# Side-chain swaps in a nanobody against Death-on-curing protein

The target, Death-on-curing protein from Trichococcus: MNYLTEEQLIQINARIIQKFTPQEIIGVREKEGLNAVVEAPKATAFGEDAYPTIFDKAAVLLLGIAGKQLFQNANKRTAIAATDIFLHINGYTATWEHDEYIAFVMDVVQRSEETTNDFDELKQDTSAKLQEKYKTKN

The starting design, a 117-residue nanobody: QVQLQESGGGLVQAGGSLRLSCKASGIVFSIAFMTWYRQAPGKERELVALISSEGIIITVDSVKGRFTISRDNVQNTVYLEMNNLKPEDTAVYYCNANSSSTGRNYWGQGTQVTVSS

Computed backbone of the complex, before any changes:
Amino acid sequence: MNYLTEEQLIQINARIIQKFTPQEIIGVREKEGLNAVVEAPKATAFGEDAYPTIFDKAAVLLLGIAGKQLFQNANKRTAIAATDIFLHINGYTATWEHDEYIAFVMDVVQRSEETTNDFDELKQDTSAKLQEKYKTKN
Amino acid sequence: QVQLQESGGGLVQAGGSLRLSCKASGIVFSIAFMTWYRQAPGKERELVALISSEGIIITVDSVKGRFTISRDNVQNTVYLEMNNLKPEDTAVYYCNANSSSTGRNYWGQGTQVTVSS
């Protein structure tokens, strides 16, 4: 299992801003949150993975970046790029159009802001959607 | 028709260097994720390095600081510069290309890298 580092997330955010919104400030807003997001996919409980599938891990990564305002700018686009790269380095590739992916992430983030007790359901829905839209590289 | 052609493999002494190339045709290279994999005899194929269409680089820890991936969007070529080679780097190295919008991926034929001790 190949995981992203804090440094790689920072690089992704910087490249996204440079490409799409170069007028925006590049920077980390929540340094401790950045570490937490990088470590969350690796989490274990009682000696077992808290997020057992690659898509569960990817969902946690996506929601953690998009919903937590880790960076000064471009959190949603960074979450998309980081999640896509995470799945690619683990042998998966996207089948959906970029605009479709953006629309999904905007919906997921809005849902996360509207509910307090549905977070596990949101993760499960996100994981299932990613599994639908990603295929193995074979 | 998509083709990926690897070159630059060979036999080298430990501590030596090689530069692998993968020339792509039949794809829109500027939007492709380009990845190097390797497969040693009796082992599963493993990731070595990836470079995204945006220029984002991921390198696995076992080769970090020794291998550098790069791309040339004018020549439609991805490179793997391998330095300080070790016997455990001995493998067939494969180029992989994927368009982010289609889910289709393509593999080269592979190029053998052999590092003698």
């Amino acid at each position: 299992m190949n995981y992203l580092t804090e440094e790689q997330l920072i690089q992704i955010n910087a490249r996204i801003i440079q490409k799409f919104t170069p007028q925006e400030i590049i920077g980390v807003r929540e340094k401790e949150g950045l570490n937490a997001v990088v470590e969350a996919p690796k989490a274990t409980a009682f000696g077992e993975d808290a997020y057992p599938t690659i898509f569960d891990k990817a969902a946690v990564l996506l929601l953690g970046i998009a919903g937590k305002q880790l960076f000064q700018n471009a959190n949603k686009r960074t979450a998309i790029a980081a999640t896509d790269i995470f799945l690619h380095i683990n042998g998966y590739t996207a089948t959906w159009e970029h605009d479709e992916y953006i629309a999904f992430v905007m919906d997921v983030v809005q849902r996360s802001e509207e509910t307090t007790n549905d977070f596990d359901e949101l993760k499960q829905d996100t994981s299932a959607k990613l599994q639908e839209k990603y295929k193995t590289k074979n | 028709q998509v083709q990926l052609q690897e070159s630059g493999g060979g036999l080298v002494q430990a501590g030596g260097s090689l530069r692998l190339s993968c020339k792509a045709s039949g794809i829109v290279f500027s939007i492709a994720f380009m990845t190097w994999y390797r497969q040693a005899p009796g082992k599963e194929r493993e990731l070595v390095a990836l470079i995204s269409s945006e220029g984002i680089i991921i390198t696995v820890d076992s080769v970090k600081g020794r291998f550098t991936i790069s791309r040339d969007n004018v020549q439609n070529t991805v490179y793997l510069e391998m330095n300080n080679l070790k016997p455990e780097d001995t493998a067939v190295y494969y180029c992989n290309a994927n368009s982010s919008s289609t889910g289709r991926n393509y593999w080269g034929q592979g190029t053998q890298v052999t590092v003698s001790s």

The site combined a helical face of the target (Gln8, Ile12, Arg15, Asp84, Ile85, His88, Ile89) with strands and loops around Thr93 to Trp96 and Lys135 to Asn138. The nanobody's CDR1 and CDR2 loops lay against the helices, while CDR3 reached Thr93 and Lys137. Numbering is sequential along each chain, with no antibody scheme.

Each round changed the incumbent, the best nanobody so far. All structures and binding effects here were computed, and none has been tested experimentally.

## Round 1: Asn98→Ile, Ser101→Thr

These CDR3 swaps were predicted to weaken binding sharply. Asn98 had touched target His88 and hydrogen-bonded to Thr93, which isoleucine's side chain cannot do. The variant had no reliable placement, leaving the cause uncertain.

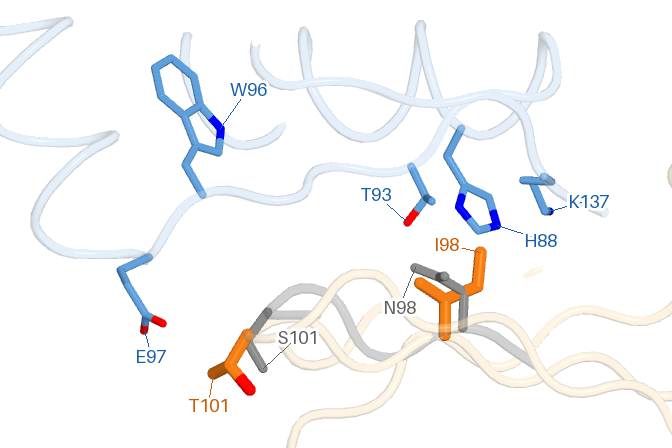
Asn98→Ile and Ser101→Thr near target His88, Thr93 and Trp96, with old side chains gray, new ones orange and target residues blue. Dashes in these pictures mark polar contacts in a single prediction; some don't hold up in repeat predictions, and the text doesn't count them.

## Round 2: Phe33→Tyr

This CDR1 swap was predicted to strengthen binding, and the variant became the incumbent. The ring still lay against target Ile85 and His88, while tyrosine added a hydrogen bond to Asp84. Its hydroxyl probably supplied a partner for the carboxylate without sacrificing packing.

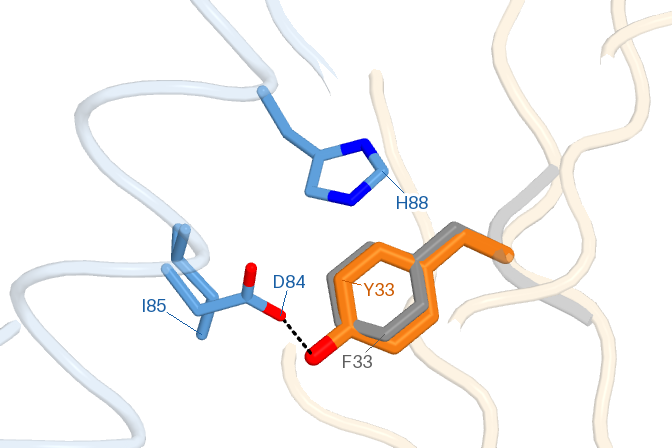
Phe33→Tyr beside target Asp84, Ile85 and His88.

## Round 3: Tyr33→Trp, Leu50→Ser, Ile58→Phe, Ser101→Glu

The set was predicted to destabilize the complex severely. Trp33 hydrogen-bonded to target His88 instead of Asp84. In CDR2, the small Ser50 lost leucine's contact with target Ile89, and Phe58 reached Leu4 but left Ile85. Poorer coverage of the hydrophobic patch may have contributed.

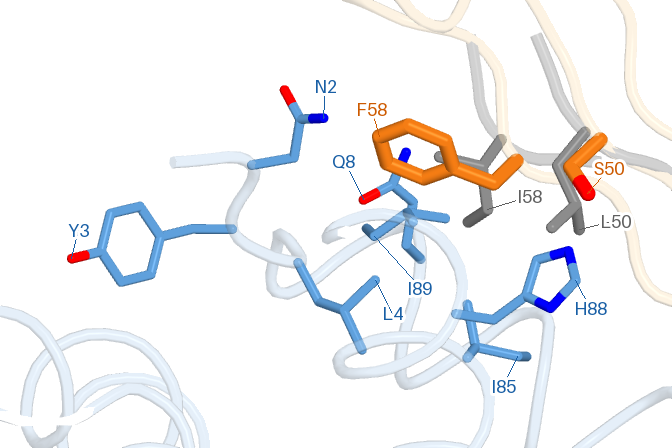
Ile58→Phe and Leu50→Ser near target Leu4, Gln8, Ile85 and Ile89.

## Round 4: Leu50→Gln, Ile56→Trp, Ser101→Tyr, Asn105→Glu

Predicted binding weakened greatly. Leu50 had rested on target Ile89, and Ile56 on Ile12, Arg15 and Ile85. Polarity or bulk could have disturbed that fit, but the modelled arrangement was too uncertain to tell.

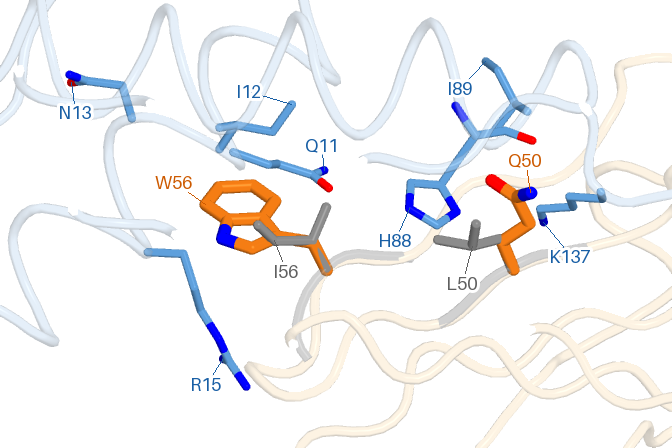
Ile56→Trp and Leu50→Gln, laid onto the earlier design's pose, near target Ile12, Arg15 and Ile89.

## Round 5: Glu54→Lys, Gly55→His, Ile56→Val, Ser101→Asn

Together, these were predicted to weaken binding substantially. Glu54 had sat against target Arg15 and Lys19, where a lysine might be repelled, and valine shortened a side chain that had touched Ile12 and Ile85. No dependable structure emerged to check either idea.

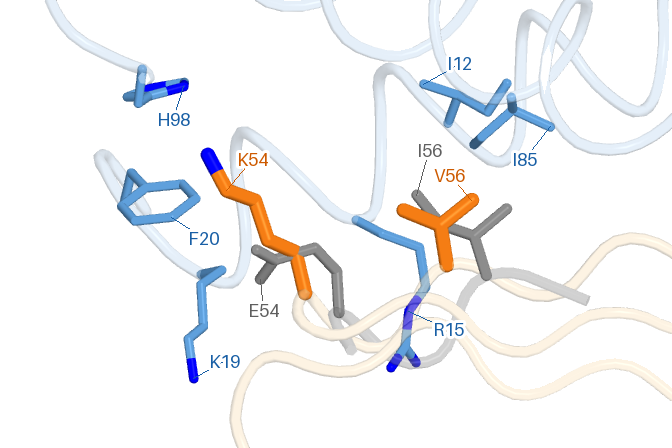
Ile56→Val and Glu54→Lys near target Ile12, Arg15, Lys19 and Ile85.

## Round 6: Tyr33→Ser, Ser100→Tyr, Ser101→Lys, Asn105→Gln

This combination was predicted to destabilize the complex markedly. Tyr100 gained backbone partners in target Trp96 and His98, and Lys101 formed a salt bridge with target Glu97. However, Ser33 gave up tyrosine's hydrogen bond and packing, Gln105 lost the bond to target Lys137's backbone, and binder Leu50 and Ile58 left target Ile89. The new contacts apparently could not compensate.

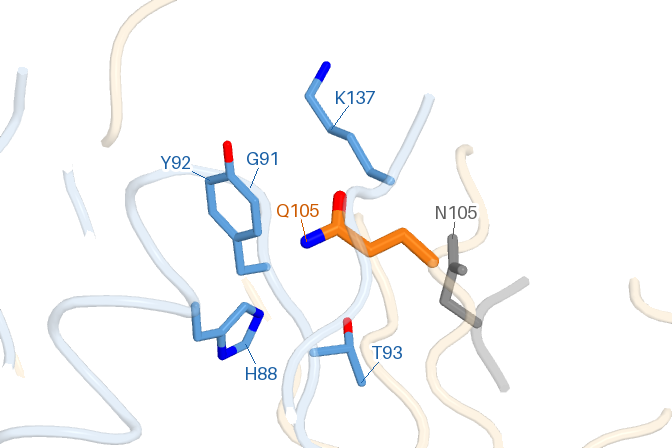
Asn105→Gln near target Thr93 and Lys137.

## Round 7: Ile56→Phe, Thr102→Ile

The pair was predicted to weaken binding. Phe56 kept isoleucine's partners and added target Gln8 and Gln11, while Ile102 made no lasting contact. Binder Leu50 lost target Ile89, so the larger ring may have displaced neighboring packing.

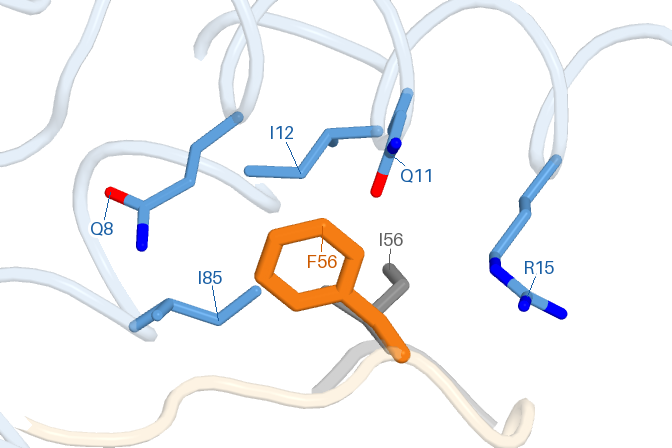
Ile56→Phe among target Gln8, Gln11, Ile12, Arg15 and Ile85.

## Round 8: Tyr33→Asp, Ile58→Val, Asn96→Gly, Ser101→Tyr

The complex was predicted to be strongly destabilized. Aspartate replaced the ring that had bonded to target Asp84, potentially bringing like charges together, and valine trimmed the side chain covering Ile85 and Ile89. With the nanobody's position unresolved, these remained possibilities.

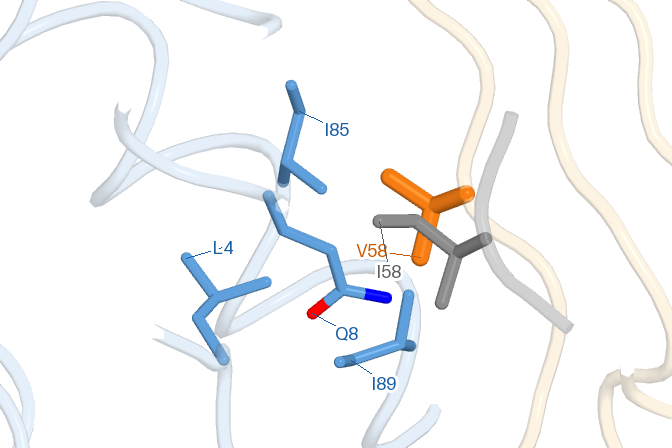
Ile58→Val near target Gln8, Ile85 and Ile89.

## Round 9: Ser101→Gly, Asn105→Asp

These swaps were predicted to strengthen binding greatly, and both were carried forward. Asp105 stayed against target Lys137, but its hydrogen bond moved from that residue's backbone to Asn138's. Binder Asn96 gained a bond to Lys137. A negative charge plausibly suited the nearby lysine, although Gly101, which only grazed the target, may have helped through flexibility.

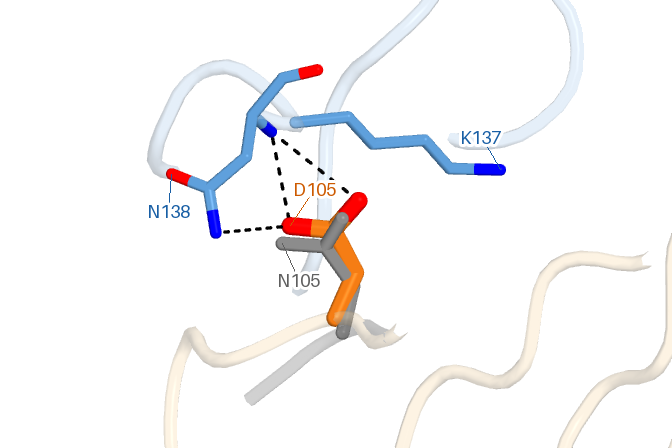
Asn105→Asp beside target Lys137 and Asn138.

## Round 10: Tyr33→Glu, Gly103→Trp

Binding was predicted to weaken drastically. Glutamate put an acid where tyrosine had met target Asp84, and tryptophan added bulk where glycine's backbone had bonded to target Ala94. Either could have interfered, but the variant could not be placed convincingly.

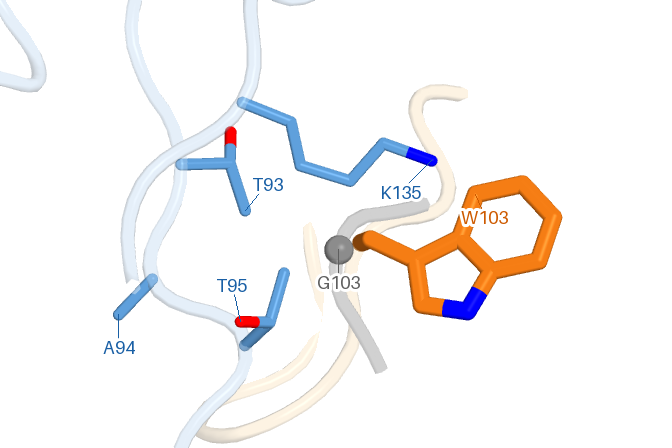
Gly103→Trp near target Thr93, Ala94, Thr95 and Lys135.

## Round 11: Ile58→Thr, Gly101→Ser

The two changes were predicted to destabilize the complex considerably. The smaller, more polar Thr58 kept target Ile89 but lost Gln8 and Ile85, a likely cost, and Ser101 found no steady partner. Binder Glu54 gained a salt bridge to target Lys19, while binder Lys64 lost one to target Glu7.

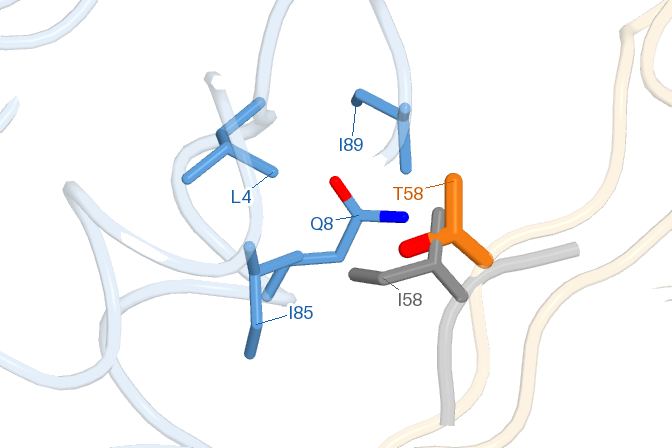
Ile58→Thr near target Gln8, Ile85 and Ile89.

## Round 12: Ala32→Met, Asn98→Ala, Ser99→Asn, Gly101→His

This set was predicted to strengthen binding, and all four swaps entered the incumbent. His101 hydrogen-bonded to the backbone of target Ala94 and Trp96, Asn99's backbone bonded to target Thr93, and binder Ser100 gained a bond to target Asp84. Ala98 made only light contact and Met32 nothing steady. CDR3 seemed to fit the target's strand more closely, though no single swap could be credited.

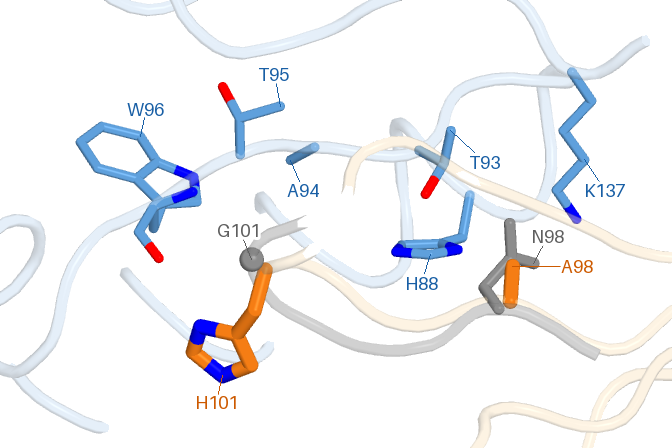
Gly101→His and Asn98→Ala near target His88 and Thr93 through Trp96.

## Round 13: Gly103→Glu, Asp105→Thr

Predicted binding weakened steeply. Glu103 touched target Thr95 but lost glycine's backbone bonds to Ala94 and Lys135. Thr105 bonded to target Lys137's backbone, giving up aspartate's charge and its bonds to Asn138. Both changes may have loosened CDR3.

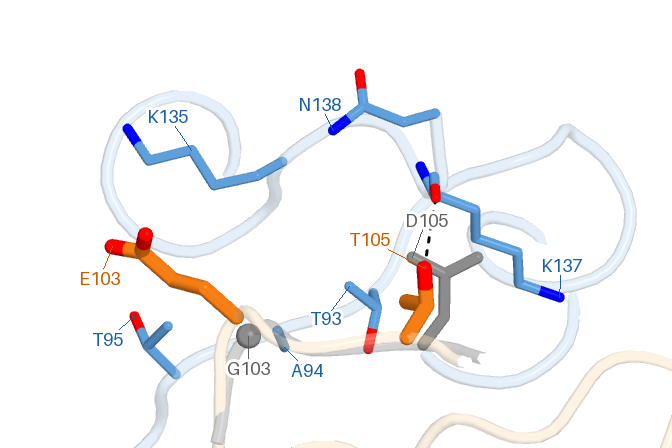
Asp105→Thr and Gly103→Glu near target Ala94, Lys135, Lys137 and Asn138.

## Round 14: Arg104→Lys

This swap was predicted to leave binding essentially unchanged, and the incumbent kept arginine. Both side chains are positive and only brushed target Thr93, so there was probably little to gain or lose.

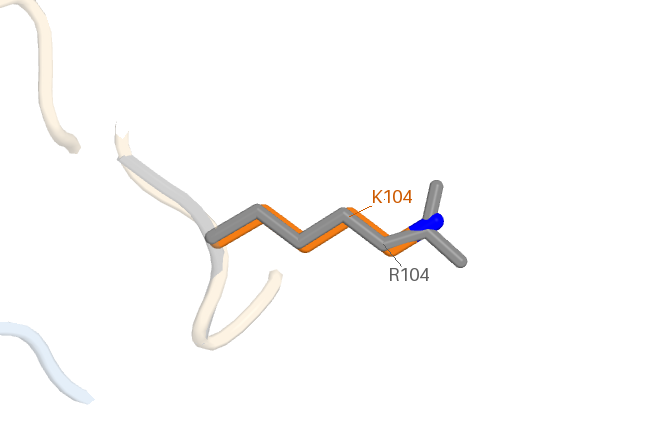
Arg104→Lys, with no target residue close enough to be drawn.

## Round 15: Gly103→Asp

On its own, this change was predicted to destabilize the complex. Aspartate traded the backbone bonds to target Ala94 and Lys135 for contact with Thr95. Binder Ser100 and His101 also lost bonds, to target His88 and Ala94 respectively. Glycine's small size or backbone freedom probably let the loop lie close, consistent with the tryptophan and glutamate variants.

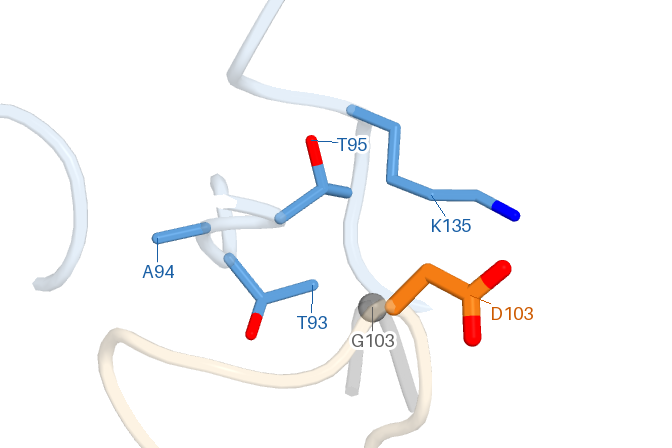
Gly103→Asp near target Ala94, Thr95 and Lys135.

## Round 16: Ala98→Asn, His101→Gly, Arg104→Val, Asp105→Asn

These swaps were predicted to weaken binding by a wide margin. Asn98 hydrogen-bonded to target Thr93, but binder Asn99 lost its bond there. Gly101 dropped the bonds to target Ala94 and Trp96, and Asn105 those to Asn138. The restored residues had all served in earlier incumbents, so their value probably depended on the surrounding loop.

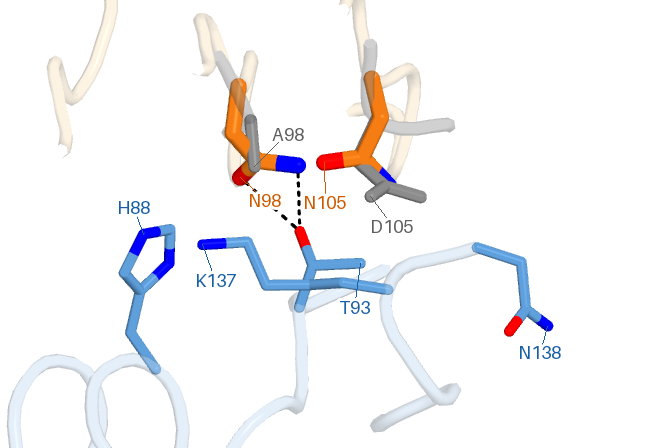
Asp105→Asn and Ala98→Asn near target His88, Thr93, Lys137 and Asn138.

## Round 17: Ile58→Ser

This single swap was predicted to destabilize the complex severely. Isoleucine had nestled against target Gln8, Ile85 and Ile89, whereas serine only skimmed Gln8 and Ile89. Binder Leu47 also lost target Asn2. The patch appeared to need isoleucine's hydrophobic size and shape, since the phenylalanine, valine and threonine variants had also fared poorly, albeit alongside other swaps.

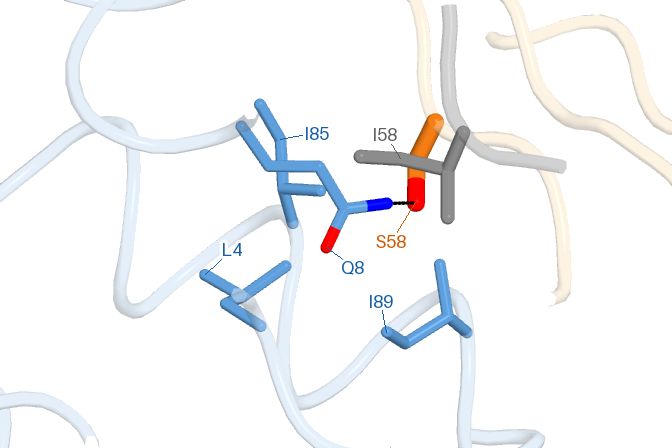
Ile58→Ser near target Gln8, Ile85 and Ile89.

## The resulting nanobody

The best design came from round 12: QVQLQESGGGLVQAGGSLRLSCKASGIVFSIMYMTWYRQAPGKERELVALISSEGIIITVDSVKGRFTISRDNVQNTVYLEMNNLKPEDTAVYYCNAANSHTGRDYWGQGTQVTVSS

It differed from the start by Ala32→Met, Phe33→Tyr, Asn98→Ala, Ser99→Asn, Ser101→His and Asn105→Asp. It was predicted to bind far more strongly, with a confidently modelled interface.

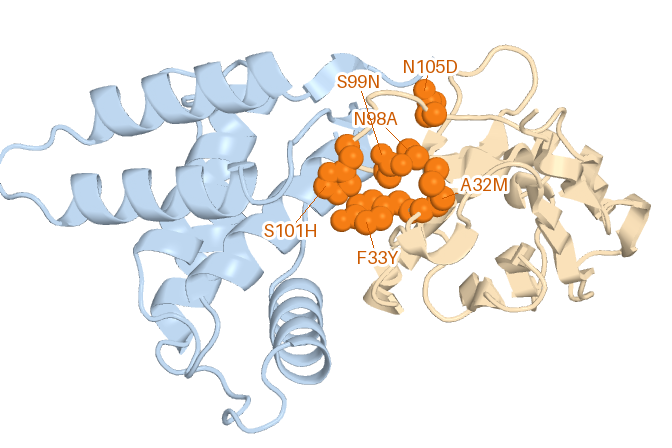
The final complex, with the target pale blue, the binder pale orange and side chains that differ from the start as orange spheres.

## What this target wants from a binder

On the helices, the predictions favor aliphatic side chains at binder positions 50, 56 and 58, covering target Ile12, Ile85 and Ile89, with the clearest evidence for Ile58. They also favor tyrosine at 33, whose ring meets target Ile85 and His88 while its hydroxyl can reach Asp84. Binder Glu54 offers a complementary charge to target Lys19.

Along the strands, they favor a CDR3 that forms backbone hydrogen bonds from target Thr93 to Trp96, using Asn99, Ser100, His101 and especially Gly103. Near target Lys137 and Asn138, the preferred design has Asp105, supported by binder Tyr37, Asn96 and Trp107. The evidence for positions 99, 101 and 105 comes only from combined swaps.

The predictions argue against shrinking Ile58 to a polar residue or adding a side chain at 103. More tentatively, they discourage replacing Tyr33, making Leu50 polar or enlarging Ile56. New contacts elsewhere did not rescue predicted binding when the hydrophobic packing or the backbone pairing was lost.